The target is the Sigma-70-like protein from Lentzea: MSSSTLPGSWPLVVLTDEQHEVLRLRVVHGLSAEQAALVLGSTPAEVRLVQHQALEALRAVITGSWPLPP

The starting binder is a nanobody, numbered sequentially along its chain: EVQLVESGGGVVQPGGSLRLSCAASGFTFNIDMMYWYRQAAGIERELIASIFSSGIITYVDSVKGRFTISRDNSENTMYLQMNSLRAEDTGLYYCAAIVLLTSGPKALIYWGQGTLVTVSS

The predicted pose of the binder on its target:
């Protein structure tokens, strides 16, 4: 019998602090990679890399497996 | 109570269309990212479309040109218009929502119970 994994909500702690902040700047506030780099004291290339890593981490959670119910 | 509720699934012939809805209720924060994903029996979940609060939209190649994701922020509702449906599109369709927090756990992920789409002749 397959596990009964119910849809719901889960706190997501897979992101590093940097990944989280890059997503907020880029996704929530809509800043360009150049603008986000200025805010973070980083480079646009690093912003783009960190964003890619963050989005891949979120995609893996969504498409991988849901946690078993407690 | 926070909920995501999918609707609009059904049985349709190949070449047909369906429009799925994902209604979000009980959220006290803006939903920053929303996704549609699907699962056929015995297969790993597949992310098929995403829409961000900034307006960025992505699709996987297998649905580009056939599916359109959209979002009505005033109603906190996301939609998936599915055209030119094929048998391989059969599956359980879920929406997911991500809230990026400024404190506490960095993000919350929510998902619904799914709505069934069956494409058969």
């Amino acid at each position: 019998m397959s596990s009964s994994t119910l849809p719901g909500s889960w706190p997501l702690v897979v992101l590093t602090d940097e990944q989280h902040e890059v997503l907020r700047l880029r996704v929530v506030h809509g800043l360009s990679a150049e603008q986000a780099a200025l805010v973070l004291g980083s480079t646009p290339a690093e912003v783009r890399l960190v964003q890619h890593q963050a989005l891949e981490a979120l995609r893996a959670v969504i498409t991988g497996s849901w946690p078993l119910p407690p | 109570e926070v909920q995501l509720v999918e609707s609009g699934g059904g049985v349709v012939q190949p070449g047909g269309s369906l429009r799925l809805s994902c209604a979000a209720s009980g959220f006290t924060f803006n939903i920053d990212m929303m996704y549609w994903y699907r699962q056929a029996a015995g297969i790993e979940r597949e992310l098929i479309a995403s829409i961000f609060s900034s307006g960025i939209i992505t699709y996987v190649d297998s649905v580009k040109g056939r599916f359109t994701i959209s979002r009505d922020n005033s109603e906190n509702t996301m939609y998936l218009q599915m055209n030119s449906l094929r048998a391989e599109d059969t599956g359980l369709y879920y929406c997911a929502a991500i809230v990026l927090l400024t404190s506490g756990p960095k993000a919350l992920i929510y998902w619904g119970q799914g709505t069934l789409v069956t494409v058969s002749s």

All structures described here, and all gains and losses in binding, are computational estimates rather than measurements.

Are tyrosine in place of the binder's Ala96 and histidine in place of its Tyr110 predicted to be harmful or helpful?

Result: Helpful, apparently, so this candidate becomes the parent, the design that receives further replacements. Ala96 has no stable partner, whereas tyrosine reaches target Ile62 and Trp66. His110 only grazes target Trp10. The added nonpolar packing is the likelier cause, though the two replacements are not tested separately.

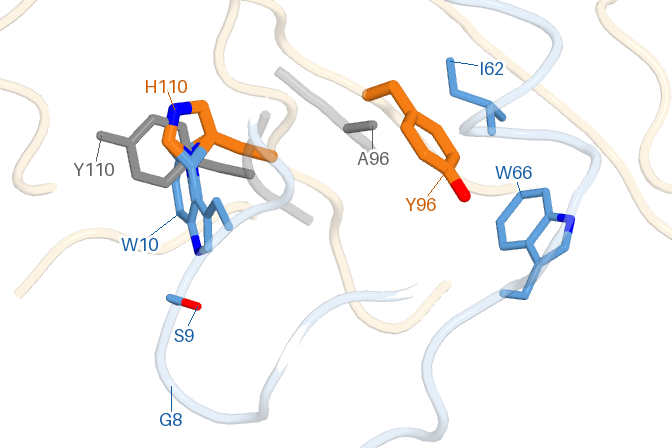
Tyrosine in place of Ala96 and histidine in place of Tyr110 (old gray, new orange), near target Trp10, Ile62 and Trp66 (blue). In every panel, a dashed line is a polar contact in that particular model; a bond that most other predictions lack is treated as absent in the text.

Do leucine in place of Tyr96 and aspartate in place of Leu100 give better predicted affinity than the parent has?

Result: No, far poorer, and the parent stays. Tyr96 rests against target Ile62 and Trp66, and Leu100 against target Leu23 and Arg24, but the candidate cannot be placed reliably. Burying a charge beside target Leu23 may be costly.

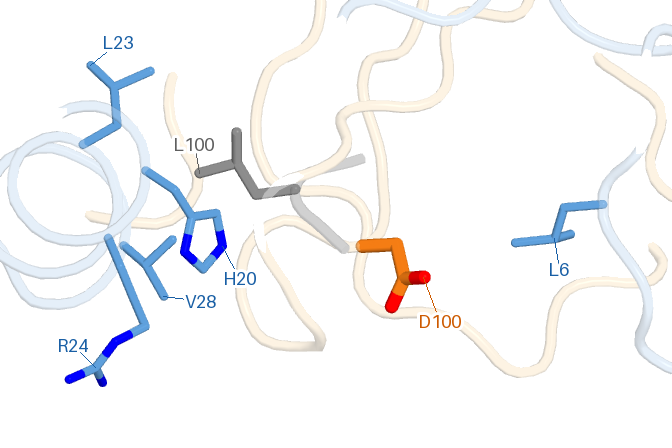
Aspartate in place of Leu100, near target His20, Leu23 and Arg24.

Is a candidate with phenylalanine in place of Tyr96 and aspartate in place of Leu101 worth synthesizing for tighter binding?

Result: No, it is predicted to bind worse. Phenylalanine keeps target Ile62 but loses Trp66. Position 101 retains its backbone hydrogen bond to target His20, and binder Lys106 adds another. Either the reduced packing or the new charge could be responsible.

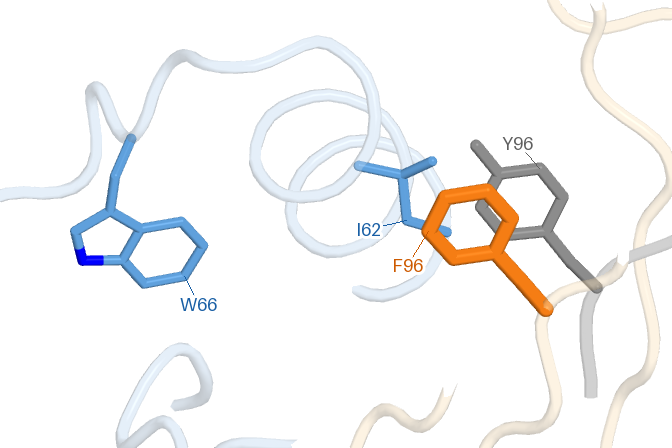
Phenylalanine in place of Tyr96, beside target Ile62 and Trp66.

In predicted binding, is histidine in place of both Leu100 and Lys106 an improvement or a regression?

Result: A large regression. The parent's side chains lie against target Leu23 and Arg24 and against target Leu12, respectively. With no trustworthy model of the new complex, one can only suspect that polar rings substitute poorly for flexible carbon chains.

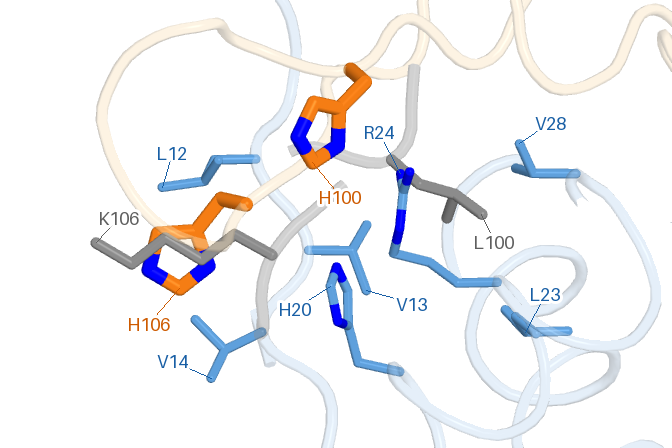
Histidine in place of Leu100 and Lys106, overlaid on the parent's pose near target Leu12, Leu23 and Arg24.

What is the expected outcome of isoleucine in place of Tyr96 and glutamate in place of Leu100?

Result: Probably much diminished binding. How the candidate sits is uncertain. Glutamate could in principle pair with target Arg24, but it may spoil leucine's nonpolar fit against target Leu23, while isoleucine lacks tyrosine's reach toward target Trp66.

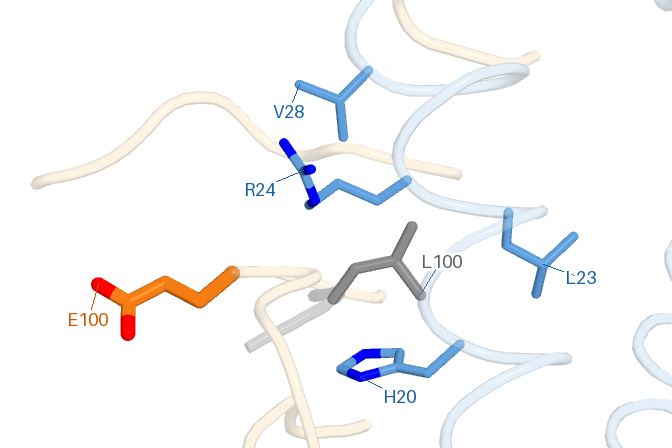
Glutamate in place of Leu100, near target Leu23 and Arg24.

Should we expect harm or help from phenylalanine in place of Asp32 and leucine in place of Ser54?

Result: Considerable harm, apparently. In the parent, Asp32 touches target Val28 and Ser54 hydrogen-bonds to the backbone of target Val27. No dependable arrangement emerges for the candidate; two bulky groups may crowd this close approach, and leucine has no hydroxyl to offer.

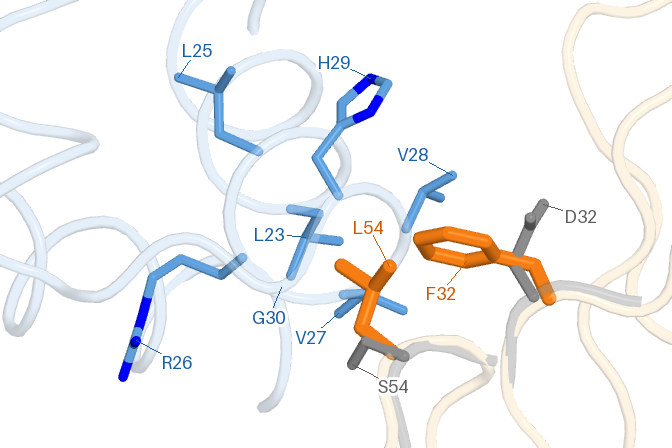
Phenylalanine in place of Asp32 and leucine in place of Ser54, overlaid on the parent's pose near target Val27 and Val28.

Does modelled affinity rise with serine in place of Asp32 and alanine in place of Pro105?

Result: No, it falls sharply. Asp32 meets target Val28, while Pro105 leans on target Asp17 and His20 and shares a backbone hydrogen bond with target Leu15. The new contacts cannot be assigned, but proline's rigidity may help shape CDR3, the binder's third binding loop.

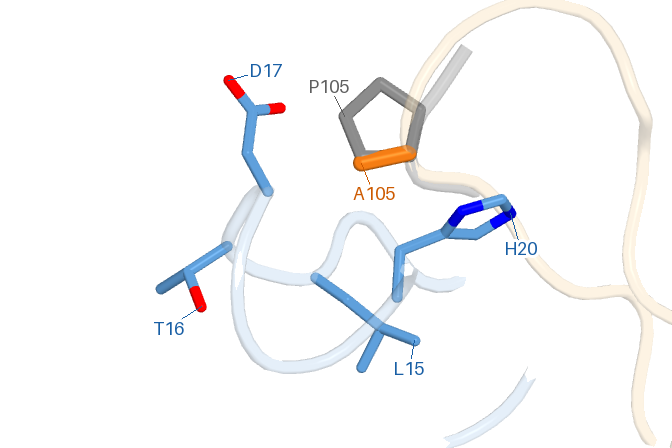
Alanine in place of Pro105, near target Leu15, Asp17 and His20.

Would alanine in place of Tyr96 and proline in place of Leu101 be worth making?

Result: No, weaker binding is predicted. Alanine gives up target Ile62 and Trp66. Pro101 keeps the backbone bond to target His20, but the loop's other contacts shift: binder Gly104 and Pro105 lose their hydrogen bonds to target His20 and Leu15. New contacts, including a salt bridge from binder Lys106 to target Asp17, seem not to compensate.

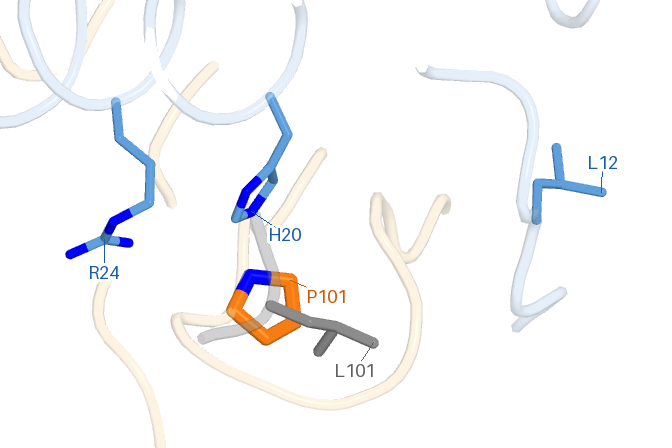
Proline in place of Leu101, near target Leu12, His20 and Arg24.

Do glutamine in place of Asp32 and glutamate in place of Leu100 mark a computed improvement or a regression?

Result: A severe regression. The parent's contacts here are target Val28, Leu23 and Arg24; the candidate's are unresolved. Acid at position 100 again accompanies a large loss, although glutamine may contribute.

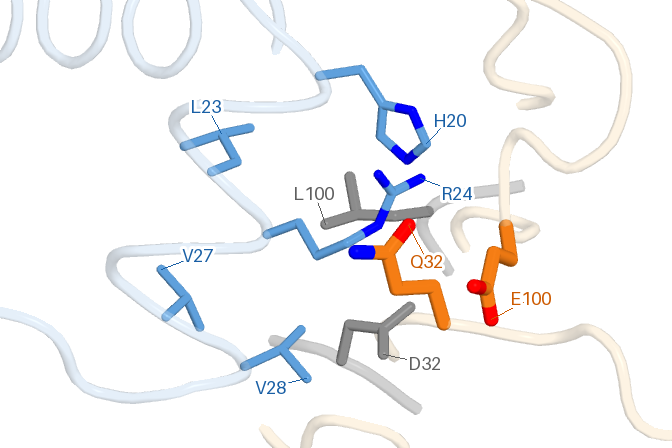
Glutamine in place of Asp32 and glutamate in place of Leu100, near target Leu23, Arg24 and Val28.

What is expected of threonine in place of Ile56 and valine in place of Lys106?

Result: Probably improved binding, and both carry forward. Threonine drops a faint contact with target Arg26, and valine lies against target Leu12 as lysine does. Binder Tyr96 and Pro105 lose touch with target Trp66 and Asp17, respectively, so the contacts do not explain the gain. Valine's preference for extended backbones might suit a position beside a target strand.

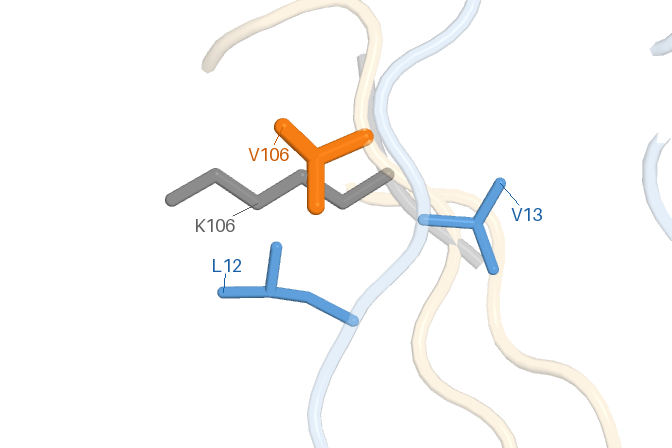
Valine in place of Lys106, beside target Leu12 and Val13.

Are valine in place of Leu100 and isoleucine in place of Leu108 harmful or helpful in the model?

Result: Harmful, apparently. Leu100 nestles against target Leu23 and Arg24, with a backbone hydrogen bond to the latter, whereas the shorter valine only brushes them. Position 108 keeps target Leu12. This suggests that position 100 needs reach as well as hydrophobicity.

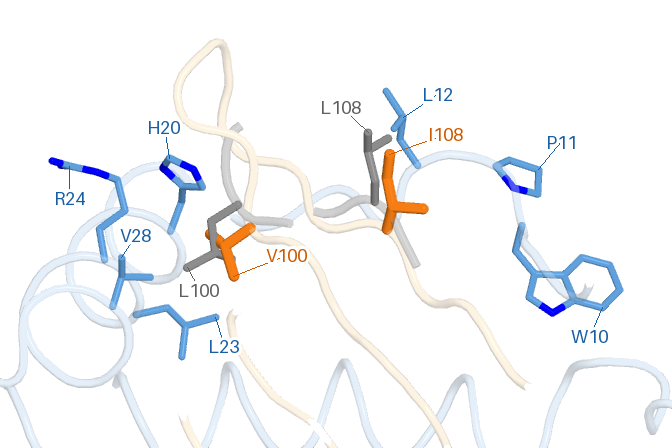
Valine in place of Leu100 and isoleucine in place of Leu108, near target Leu12, Leu23 and Arg24.

Do valine in place of Ser54 and leucine in place of Ala107 improve on the parent's predicted affinity?

Result: No, it is poorer. Valine trades hydrogen bonds with target Val27 for packing against target Val27 and Gly30. Leucine reaches target Leu6 and Pro11 but loses the backbone bond to target Val13, and binder Pro105 releases target Leu15. The added contacts seem worth less than the lost backbone pairing.

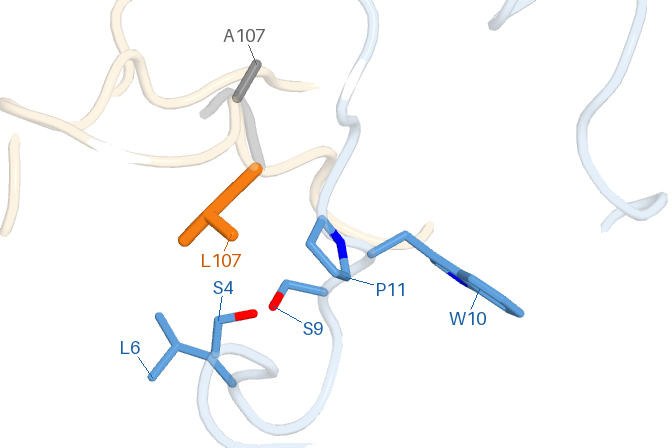
Leucine in place of Ala107, with the parent overlaid on the new pose near target Leu6 and Pro11.

Do tyrosine in place of Asp32 and phenylalanine in place of Leu100 merit synthesis?

Result: No, far weaker binding is expected. The model settles on no credible complex. Aromatic rings may be too large for the spaces that Asp32 fills by target Val28 and Leu100 by target Leu23 and Arg24.

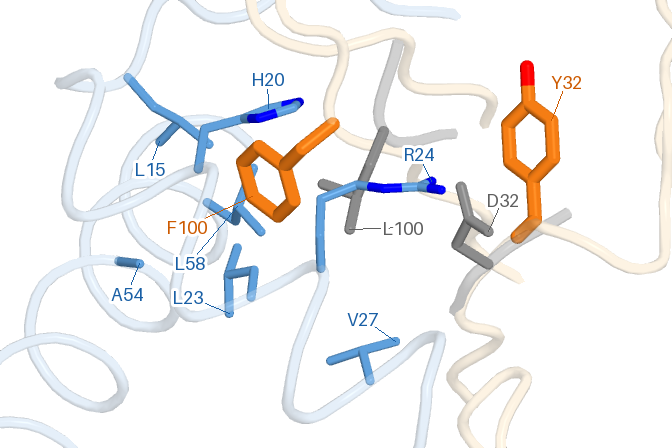
Tyrosine in place of Asp32 and phenylalanine in place of Leu100, overlaid on the parent's pose near target Leu23, Arg24 and Val27.

Is tryptophan in place of Phe52, with tyrosine in place of His110, a predicted improvement or a regression?

Result: An improvement, and the new parent. Phenylalanine touches only target Val27, while tryptophan's broader ring also covers target Arg26 and Leu55. Binder Leu100 gains target Val27 too. The restored Tyr110 makes no lasting contact, so tryptophan is the more plausible contributor.

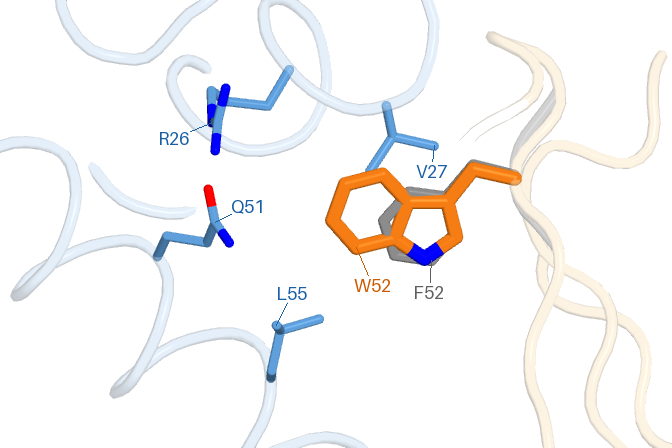
Tryptophan in place of Phe52, near target Arg26, Val27 and Leu55.

What outcome is predicted for isoleucine in place of Trp52 and tyrosine in place of Pro105?

Result: Probably greatly diminished binding. The candidate removes both the ring spanning target Arg26, Val27 and Leu55 and the proline against target His20. Its placement is too uncertain to show which matters more.

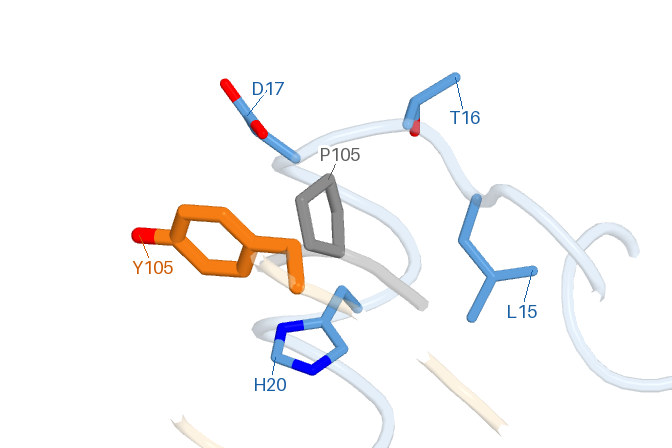
Tyrosine in place of Pro105, overlaid on the parent's pose near target Leu15, Asp17 and His20.

Are tyrosine in place of Phe29 and aspartate in place of Trp52 expected to hurt or help?

Result: They hurt, apparently. Position 29 has no steady partner either way. Aspartate keeps only target Val27, while binder Asp32 and Met33 lose target Val28 and Leu58, and binder Ser54 loses a hydrogen bond. The large ring may therefore also help seat its neighbors.

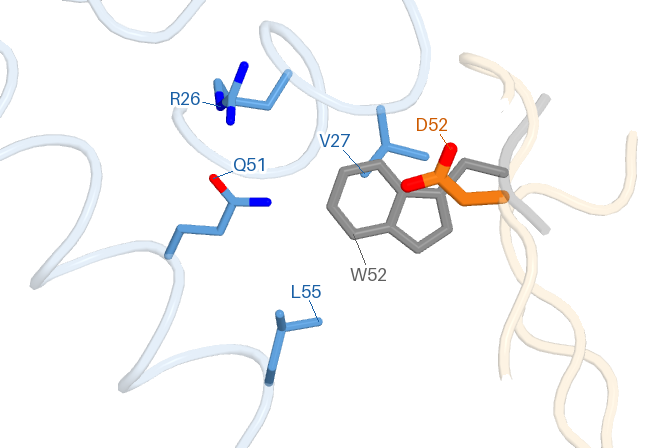
Aspartate in place of Trp52, near target Arg26, Val27 and Leu55.

Is computed affinity better with alanine in place of Tyr96 and valine in place of Ile109?

Result: No, poorer. In this parent Tyr96 touches target Ile62 and Trp66; alanine keeps just Ile62. Valine preserves the backbone bond to target Pro11 but, of isoleucine's packing against target Pro11, Val13, Val61 and Ile62, retains only Val61. Both replacements plausibly leave nonpolar surface uncovered.

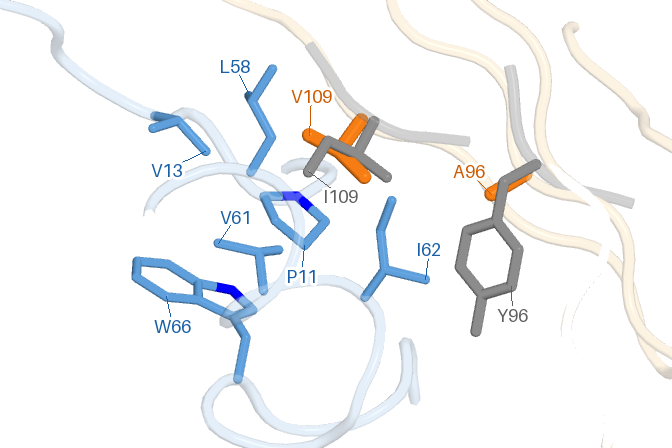
Alanine in place of Tyr96 and valine in place of Ile109, near target Pro11, Val13, Val61, Ile62 and Trp66.

For tighter binding, is threonine in place of Trp52, with alanine in place of Tyr96, worth synthesizing?

Result: No, it is predicted to bind much worse. Threonine holds only target Val27, and alanine has no stable contact. Binder Ser53 and Ser54 each lose a hydrogen bond to target Val27, suggesting that shrinking both aromatic residues loosens the wider interface.

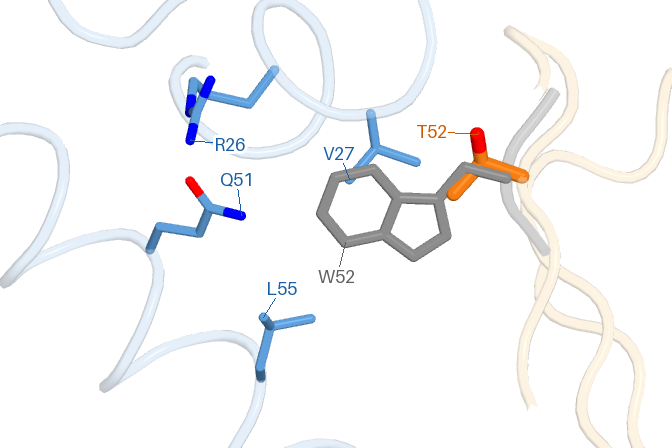
Threonine in place of Trp52, near target Arg26, Val27 and Leu55.

Is valine in place of both Pro105 and Ile109 an improvement or a regression in modelled binding?

Result: A regression. Val105 keeps the backbone bond to target Leu15 and touches target Leu15, Asp17 and His20. Val109 again sheds packing against target Pro11, Val13 and Ile62, which makes it the likelier cause, though losing proline's rigidity may also count.

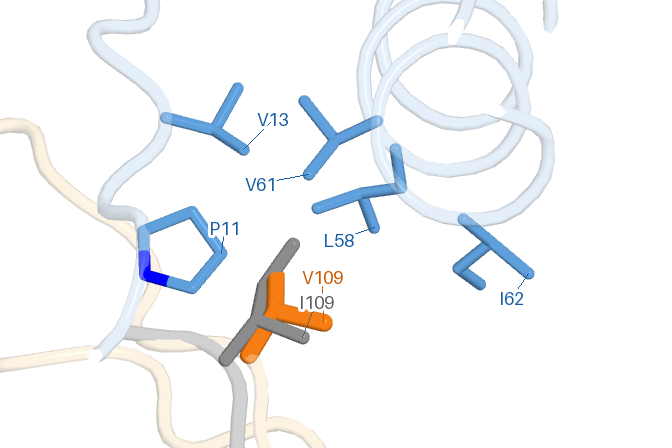
Valine in place of Ile109, near target Pro11, Val13, Val61 and Ile62.

The best design carries Trp52, Thr56, Tyr96 and Val106. It is predicted to bind far better than the start, with moderate confidence in its modelled interface.

Its sequence is: EVQLVESGGGVVQPGGSLRLSCAASGFTFNIDMMYWYRQAAGIERELIASIWSSGTITYVDSVKGRFTISRDNSENTMYLQMNSLRAEDTGLYYCYAIVLLTSGPVALIYWGQGTLVTVSS

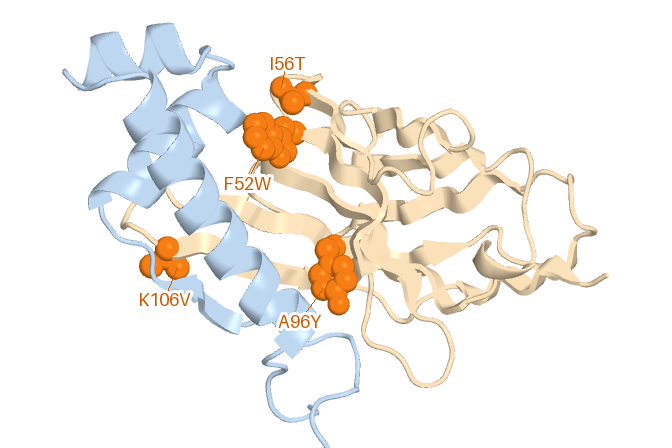
The final complex, with the target pale blue, the binder pale orange and side chains that differ from the start as orange spheres.

Because replacements come in pairs, lessons about single positions are inferences. Against the target's helices, the predictions favor large aromatic side chains at binder positions 52 and 96: tryptophan over target Arg26, Val27 and Leu55, and tyrosine against target Ile62 and Trp66. They favor leucine at 100, against target Leu23, Arg24 and Val27, and isoleucine at 109, bridging target Pro11 and Val13 to Val61 and Ile62.

They also favor preserving the backbone pairing of binder Pro105, Ala107 and Ile109 with target Leu15, Val13 and Pro11, with binder Val106 beside target Leu12. Binder Ser53 and Ser54 supply small polar groups at the backbone of target Val27, and Asp32 is best kept beside target Val28. The predictions discourage charged, aromatic or shorter side chains at binder position 100, smaller ones at 52, 96 and 109, and added bulk at 54 and 107.